# Tuning a nanobody against a Terriglobia UPF0235 protein

The target is C7378_2053, a UPF0235 protein from Terriglobia, and the sequence used here may be just one domain of it. The site combines a helix near the start of the chain with nearby loops and the chain's tail. The binder is a 112-residue nanobody.

Target sequence: MSRFKSAENSAELRARLVREGSLILEIKVIPRAPVSGVAERMANGALKIKVAAPPEKGKANDEVCAVLAEYLDVPKRNVEVMLGHTSHQKRVRVVI

Starting nanobody: EVQLVESGGGLVQAGGSLRLSCVASGITLKGSRNAWYRQPPGNERDWVATIFNDVTVEADSVKGRFTVSRDNAKNTLYLQMNSLEPEDTATYYCWDQYKKIWGQGTLVTVSS

Structure prediction before any mutation:
Amino acid sequence: MSRFKSAENSAELRARLVREGSLILEIKVIPRAPVSGVAERMANGALKIKVAAPPEKGKANDEVCAVLAEYLDVPKRNVEVMLGHTSHQKRVRVVI
Amino acid sequence: EVQLVESGGGLVQAGGSLRLSCVASGITLKGSRNAWYRQPPGNERDWVATIFNDVTVEADSVKGRFTVSRDNAKNTLYLQMNSLEPEDTATYYCWDQYKKIWGQGTLVTVSS
């Protein structure tokens, strides 16, 4: 059940990325999670991302970029936090 | 020398099919974002389809009829065009985003 929904969500975002060449994503971070990964898309359109790292000194930002890069099948350097570097709510840009 | 060369265009009756090829030399298509565009006579160049890795997207006007694909071993981009309509008449161009280069185009004419 959740595996199908997760795969369907990544496919829609991957298609939009390929069509447009870039994405701007609103991210809500859930820190100190047992396993890192994309959890779900929230009702307001934001993407909920679980990170294992503690929320300090950019470690959560690095992990967010790594999780999104794997989720979208792009190199990590193509993923950049634009806003919210010290917030659980972040704006992230992906470019291909 | 870096170039993209399209081929496979021609005259075809409505309802017919064509397969366009775009052979790349001097660059590698694998890992790039590649696309097909078309320019109808007297009009601007319109986007048709794009491929990146294994993901493809097509314009709504051709979805279900046209399929973009890439053979990385042959360094070639393809456009399979089925159920062609007279409004598909255009010069078709391939595009590579990493080098920002166009091919010279191949003309497709669809007669009614």

Numbering is sequential along each chain and follows no antibody scheme. On the target, the helical part of the site runs from R14 to E20, and the loops contribute G21, D73, V74, P75 and I96.

Every structure and binding outcome here comes from a prediction model, with nothing measured at the bench. A script chooses substitutions in the nanobody, and each design is compared with the incumbent, the best design so far.

## F to Y at position 52, V to K at position 55

In the nanobody's CDR2, F52 rests against target V18 and I96, and V55 against target R14 and V18. This design is predicted to bind more weakly than the start, with no reliable placement on the target. Lysine may be repelled by R14, though the pair cannot be separated here.

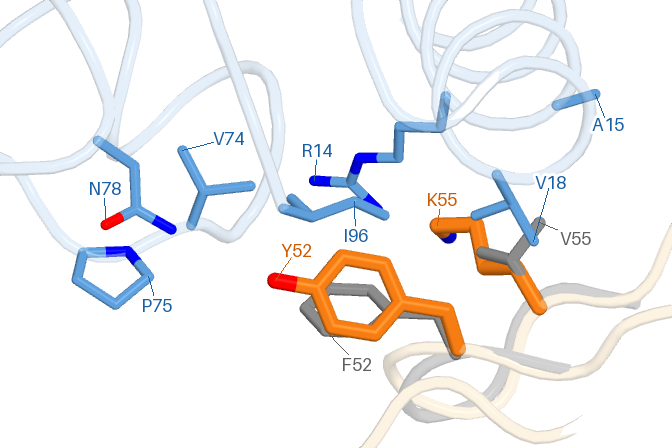
Y52 and K55 overlaid on the earlier pose near target R14, V18 and I96, with old side chains gray, new ones orange and target residues blue. The close-ups each come from a single predicted structure, whose polar contacts are dashed; a bond that most other predictions lack is treated as absent in the text.

## F to Y at position 52, E to Q at position 58

F52 again starts against target V18 and I96, while its CDR2 neighbor E58 only grazes target R19. The model finds this design more likely to bind, making it the incumbent. Y52 and Q58 keep the same partners, so the contacts do not explain the gain. Since tyrosine is tolerated here, lysine probably caused the previous setback.

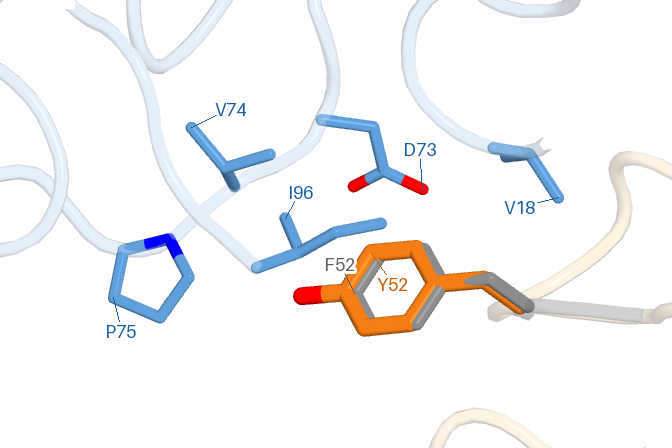
F to Y at position 52, beside target V18, V74 and I96.

## I to T at position 51

I51, in CDR2, makes only glancing contact with target V18. Predicted binding tightens, and T51 is carried forward. Threonine hardly reaches V18 either, so any benefit may come through the shape of the loop.

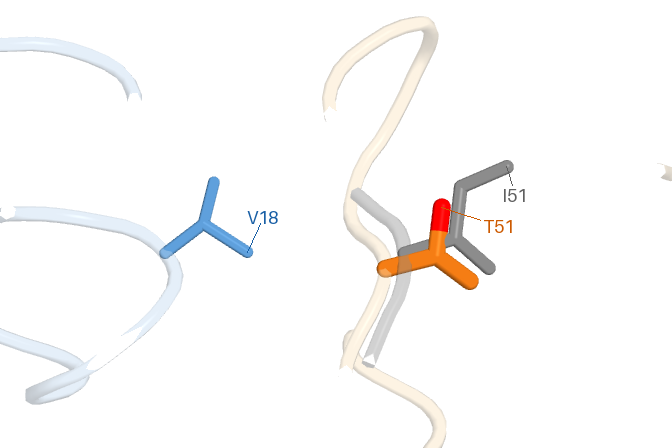
I to T at position 51, with target V18.

## Y to F at position 52, V to S at position 57

Y52 now lies against target V18, V74 and I96, and CDR2's V57 covers target A15, V18 and R19. The design is much less likely to bind, by the model, and has no dependable pose. Phenylalanine allowed docking at the start, so suspicion falls on serine, which offers the helix little nonpolar surface.

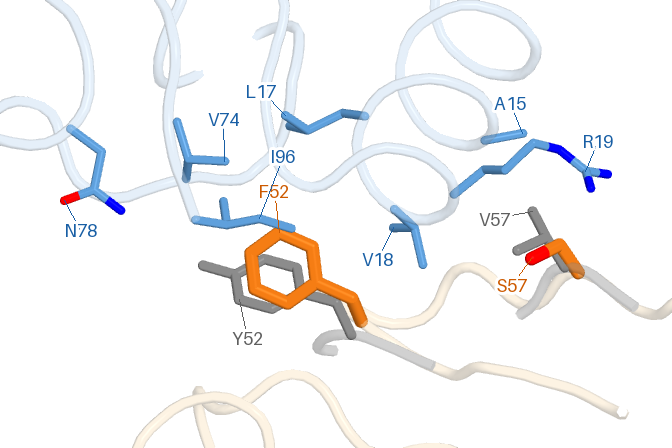
F52 and S57 overlaid on the earlier pose, near target A15, V18, R19 and I96.

## R to N at position 33, V to I at position 57

R33, in CDR1, hydrogen-bonds to the backbone of target V18 and R19 and leans on G21 and I96. V57 sits on the target helix. Predicted binding weakens sharply, and the model cannot settle on a pose. Asparagine is probably too short to replace arginine's bonds, although isoleucine may contribute too.

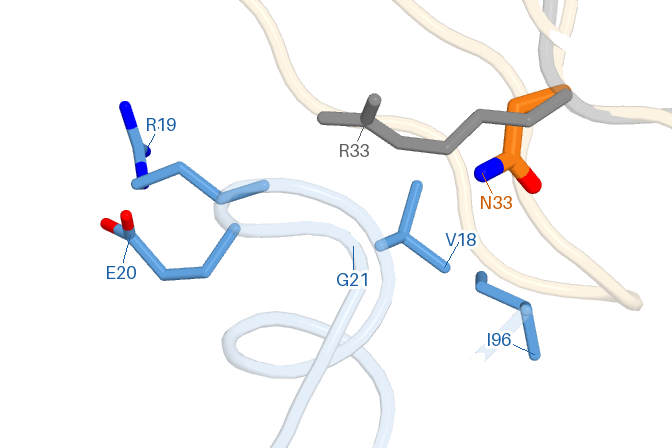
R to N at position 33, overlaid on the earlier pose near target V18, R19 and G21.

## T to I at position 51, N to Q at position 53

T51 brushes target V18, while N53, in CDR2, hydrogen-bonds to target D73, including its backbone. This pair is predicted to bind more weakly. I51 still only brushes V18, and Q53 has no lasting contact, though nanobody D54 gains a salt bridge to target R14. Losing the D73 bonds and undoing the helpful threonine could both matter.

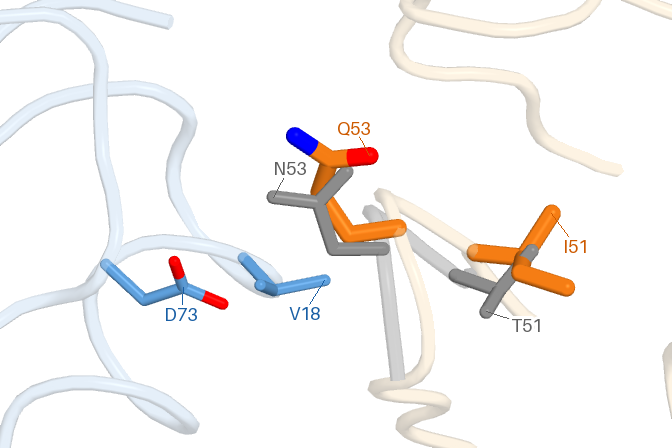
N to Q at position 53 and T to I at position 51, with target D73 and V18.

## Y to W at position 52

Y52 nestles among target V18, V74 and I96. With tryptophan, binding becomes far less likely in the model, which finds no convincing pose. The double ring is probably too bulky for a space that accepts phenylalanine or tyrosine.

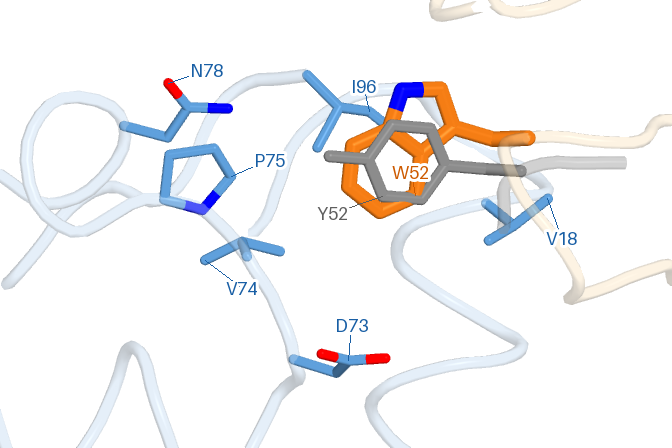
Y to W at position 52, near target V18, V74 and I96.

## N to H at position 53, Q to F at position 97

N53 bonds to target D73, and Q97, in CDR3, to the backbone of target I96. The result is predicted to bind more tightly and becomes the incumbent. H53 keeps the D73 bonds and also presses against that residue, while F97 has no stable target contact. Elsewhere, nanobody D54 forms a salt bridge with target R14, and nanobody Y98 meets I96. Histidine's ring plausibly improves the fit, but neither substitution can take sole credit.

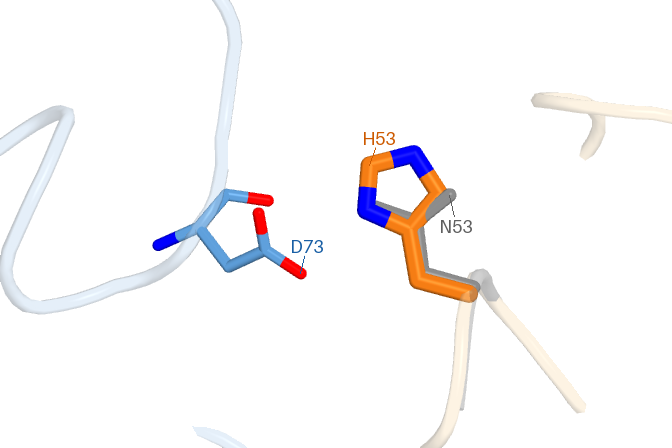
N to H at position 53, beside target D73.

## R to K at position 33, T to W at position 50

R33 bonds to the backbone of target V18 and R19, and CDR2's T50 touches V18. The model predicts much weaker binding and offers no trustworthy pose. Lysine keeps the charge but lacks arginine's broad hydrogen-bonding tip, and tryptophan may crowd V18. Either could be responsible.

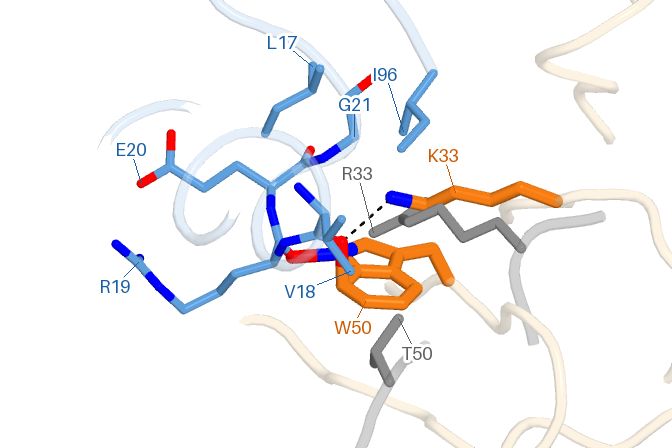
K33 and W50 near target V18, R19 and I96.

## D to E at position 54, V to I at position 57

D54, in CDR2, pairs with target R14 while lying near the like-charged target D73. V57 contacts target A15 and R19. Binding is predicted to be far weaker. I57 touches A15, V18 and R19, but E54 loses steady contact. The missing salt bridge is a plausible cause, as is isoleucine's extra bulk.

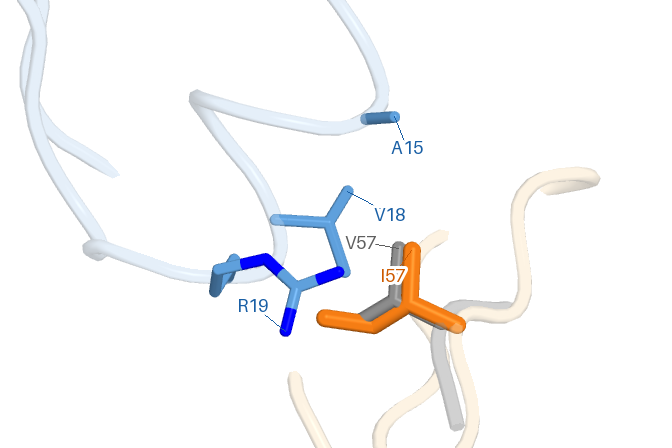
V to I at position 57, against target A15, V18 and R19.

## Y to V at position 52, V to D at position 55

Y52 contacts target V18 and I96, and V55 contacts target R14 and V18. This design is far less likely to bind, by the model, and its placement is uncertain. Valine may underfill the ring's space, while aspartate brings charge next to nonpolar V18.

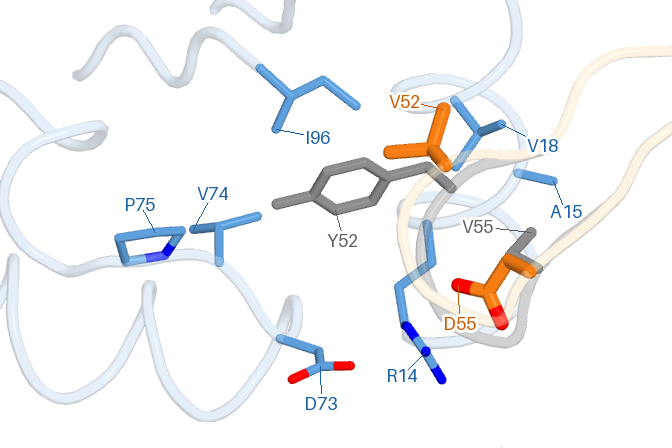
V52 and D55 overlaid on the earlier pose, near target R14, V18 and I96.

## T to G at position 51, V to L at position 55

T51 skims target V18, and V55 rests on target R14 and V18. Predicted binding falls steeply. Both replacements keep those partners, yet nanobody H53 loses its bonds and packing with target D73. A flexible glycine or a larger leucine may shift CDR2 enough to break that attachment.

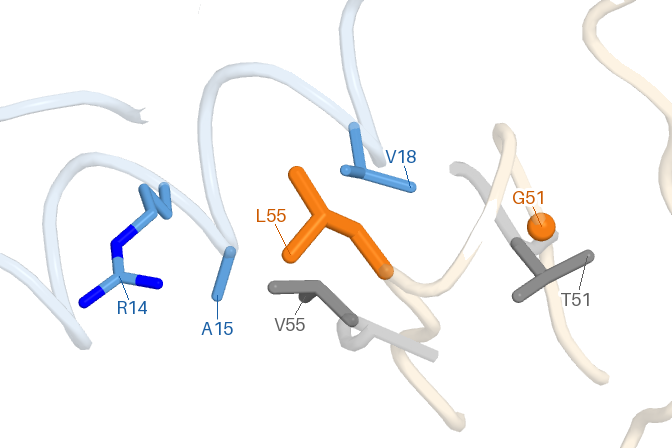
L55 and G51 with target R14, A15 and V18.

## R to Y at position 33

R33 bonds to the target backbone at V18 and R19 and touches I96. This single substitution is predicted to bind much more weakly, with no credible pose. Arginine probably donates hydrogen bonds to exposed carbonyls at the helix end, an arrangement that a rigid, neutral tyrosine would struggle to copy.

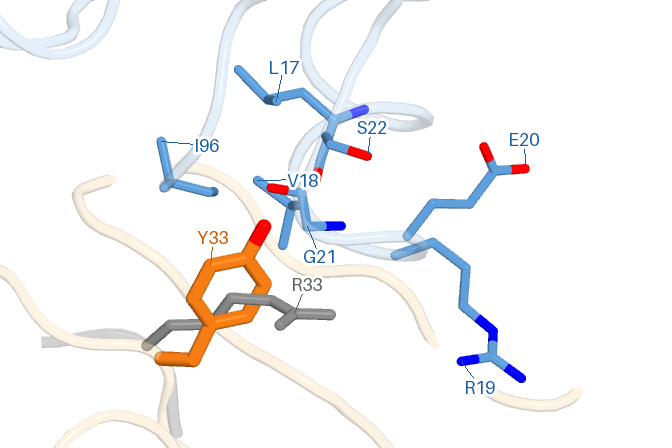
R to Y at position 33, overlaid on the earlier pose near target V18, R19 and G21.

## R to F at position 33, Y to M at position 52

Both R33 and Y52 contact target V18 and I96, with R33 also bonding to R19. The model rates binding far less likely and cannot place the nanobody reliably. Phenylalanine's side chain cannot make arginine's hydrogen bonds, and methionine lacks a flat ring, so both may hurt.

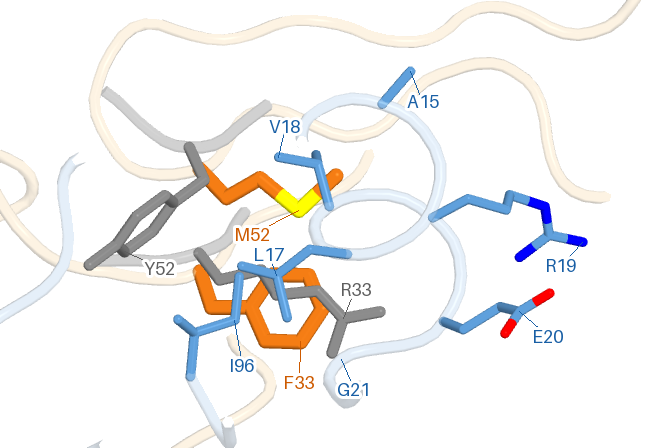
F33 and M52 overlaid on the earlier pose, near target V18, R19 and I96.

## V to G at position 55

V55 sits against target R14 and V18. Glycine brings a large drop in predicted binding, and no clear pose emerges. Removing the side chain likely leaves a gap against the helix and loosens CDR2.

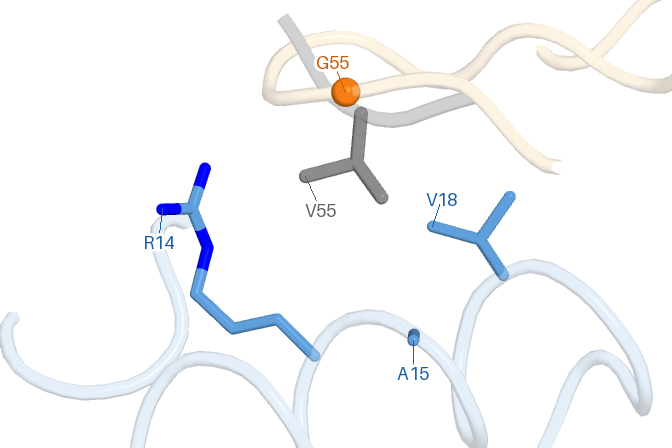
V to G at position 55, overlaid on the earlier pose near target R14, A15 and V18.

## D to L at position 54

D54 forms a salt bridge with target R14, close to target D73. The leucine design is predicted to bind more weakly. L54 finds no consistent partner, and nanobody H53 stops packing against D73. The salt bridge appears to be worth more than any relief from repulsion between the aspartates.

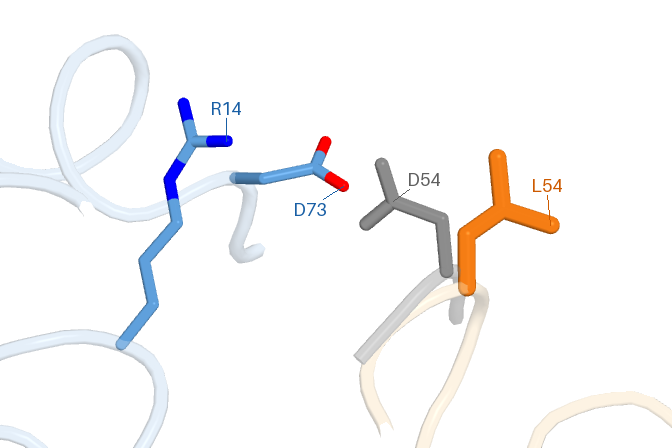
D to L at position 54, with target R14 and D73.

## R to H at position 33, Y to F at position 98

R33 holds the backbone of target V18 and R19, while CDR3's Y98 lies against target I96. Much weaker binding is predicted, without a well-defined pose. Histidine's shorter reach is the likelier problem, given the other replacements of R33, but phenylalanine's effect is not isolated.

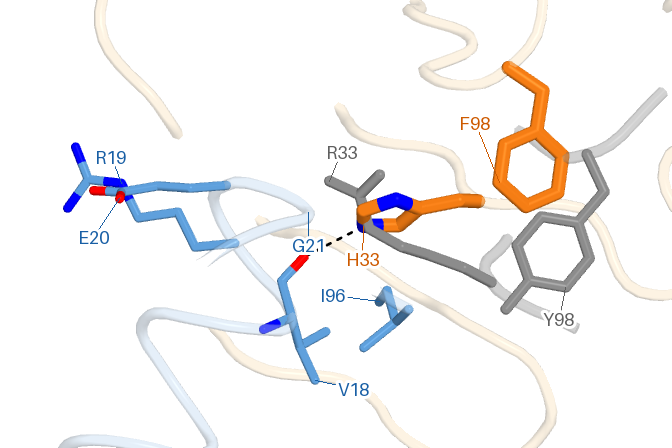
H33 and F98 near target V18, R19 and I96.

## Y to R at position 98

Y98 touches target I96. By the model, the arginine design is more likely to bind, and it takes over as incumbent. R98 makes no persistent target contact, so the contacts leave the gain unexplained. They do suggest that a ring against I96 is dispensable at this position.

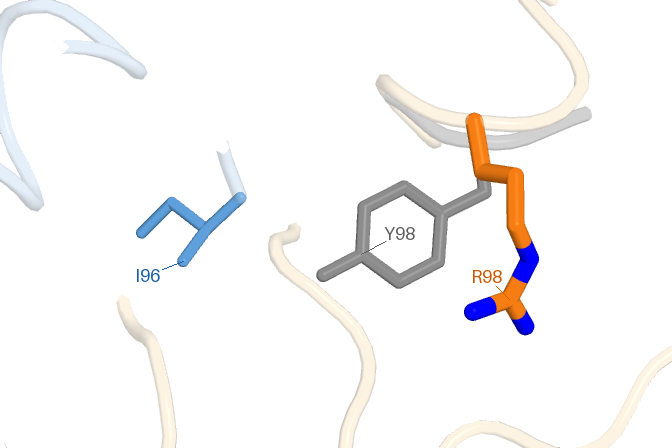
Y to R at position 98, with target I96.

## T to L at position 28, T to I at position 51

T28, in CDR1, has no regular target contact, and T51 only grazes target V18. The design is predicted to bind far more weakly. Neither replacement gains a partner, while nanobody H53 loses its packing on target D73 and nanobody V57 loses V18. This fits an indirect role for position 51 in shaping CDR2, though L28 may share the blame.

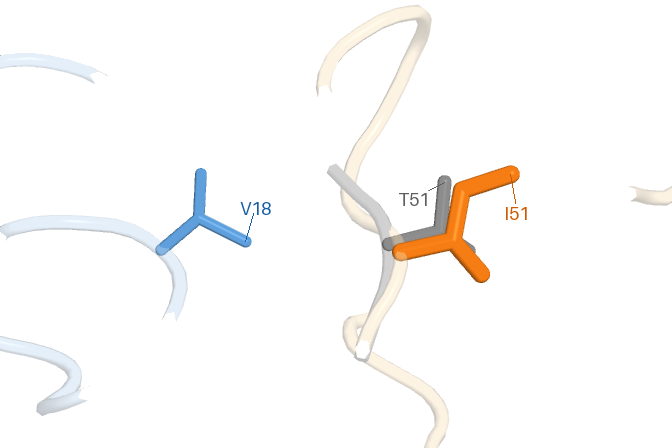
T to I at position 51, with target V18.

## The best design and what the target wants

The best design carries T51, Y52, H53, Q58, F97 and R98. It is predicted to bind far more tightly than the start, and the model is confident in its interface.

Final nanobody: EVQLVESGGGLVQAGGSLRLSCVASGITLKGSRNAWYRQPPGNERDWVATTYHDVTVQADSVKGRFTVSRDNAKNTLYLQMNSLEPEDTATYYCWDFRKKIWGQGTLVTVSS

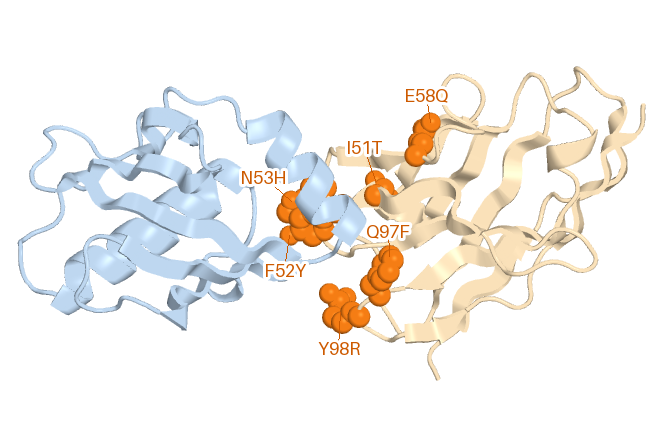
The whole final complex, with the target pale blue, the nanobody pale orange and side chains that differ from the start as orange spheres.

The predictions favor a snug cover over target V18, flanked by polar attachments. On one flank, nanobody position 33 needs arginine to reach the backbone of target V18 and R19; every design replacing it fares far worse. On the other, they favor histidine or asparagine at 53 for target D73, and aspartate at 54 for target R14.

In between, position 52 suits a single aromatic ring against target V18 and I96, with tyrosine in the best design. Compact valines at 55 and 57 fit the helix, supported by nanobody T50 on V18 and framework W47 on target R19. Threonine is favored at 51 despite its minimal contact, and CDR3 positions 97 and 98 need not hold the target steadily.

The predictions argue against tryptophan at 52, glycine at 55 and leucine at 54. Paired substitutions also suggest, less firmly, avoiding charge at 55, extra bulk at 50, 55 or 57, serine at 57, and the longer glutamine at 53 or glutamate at 54.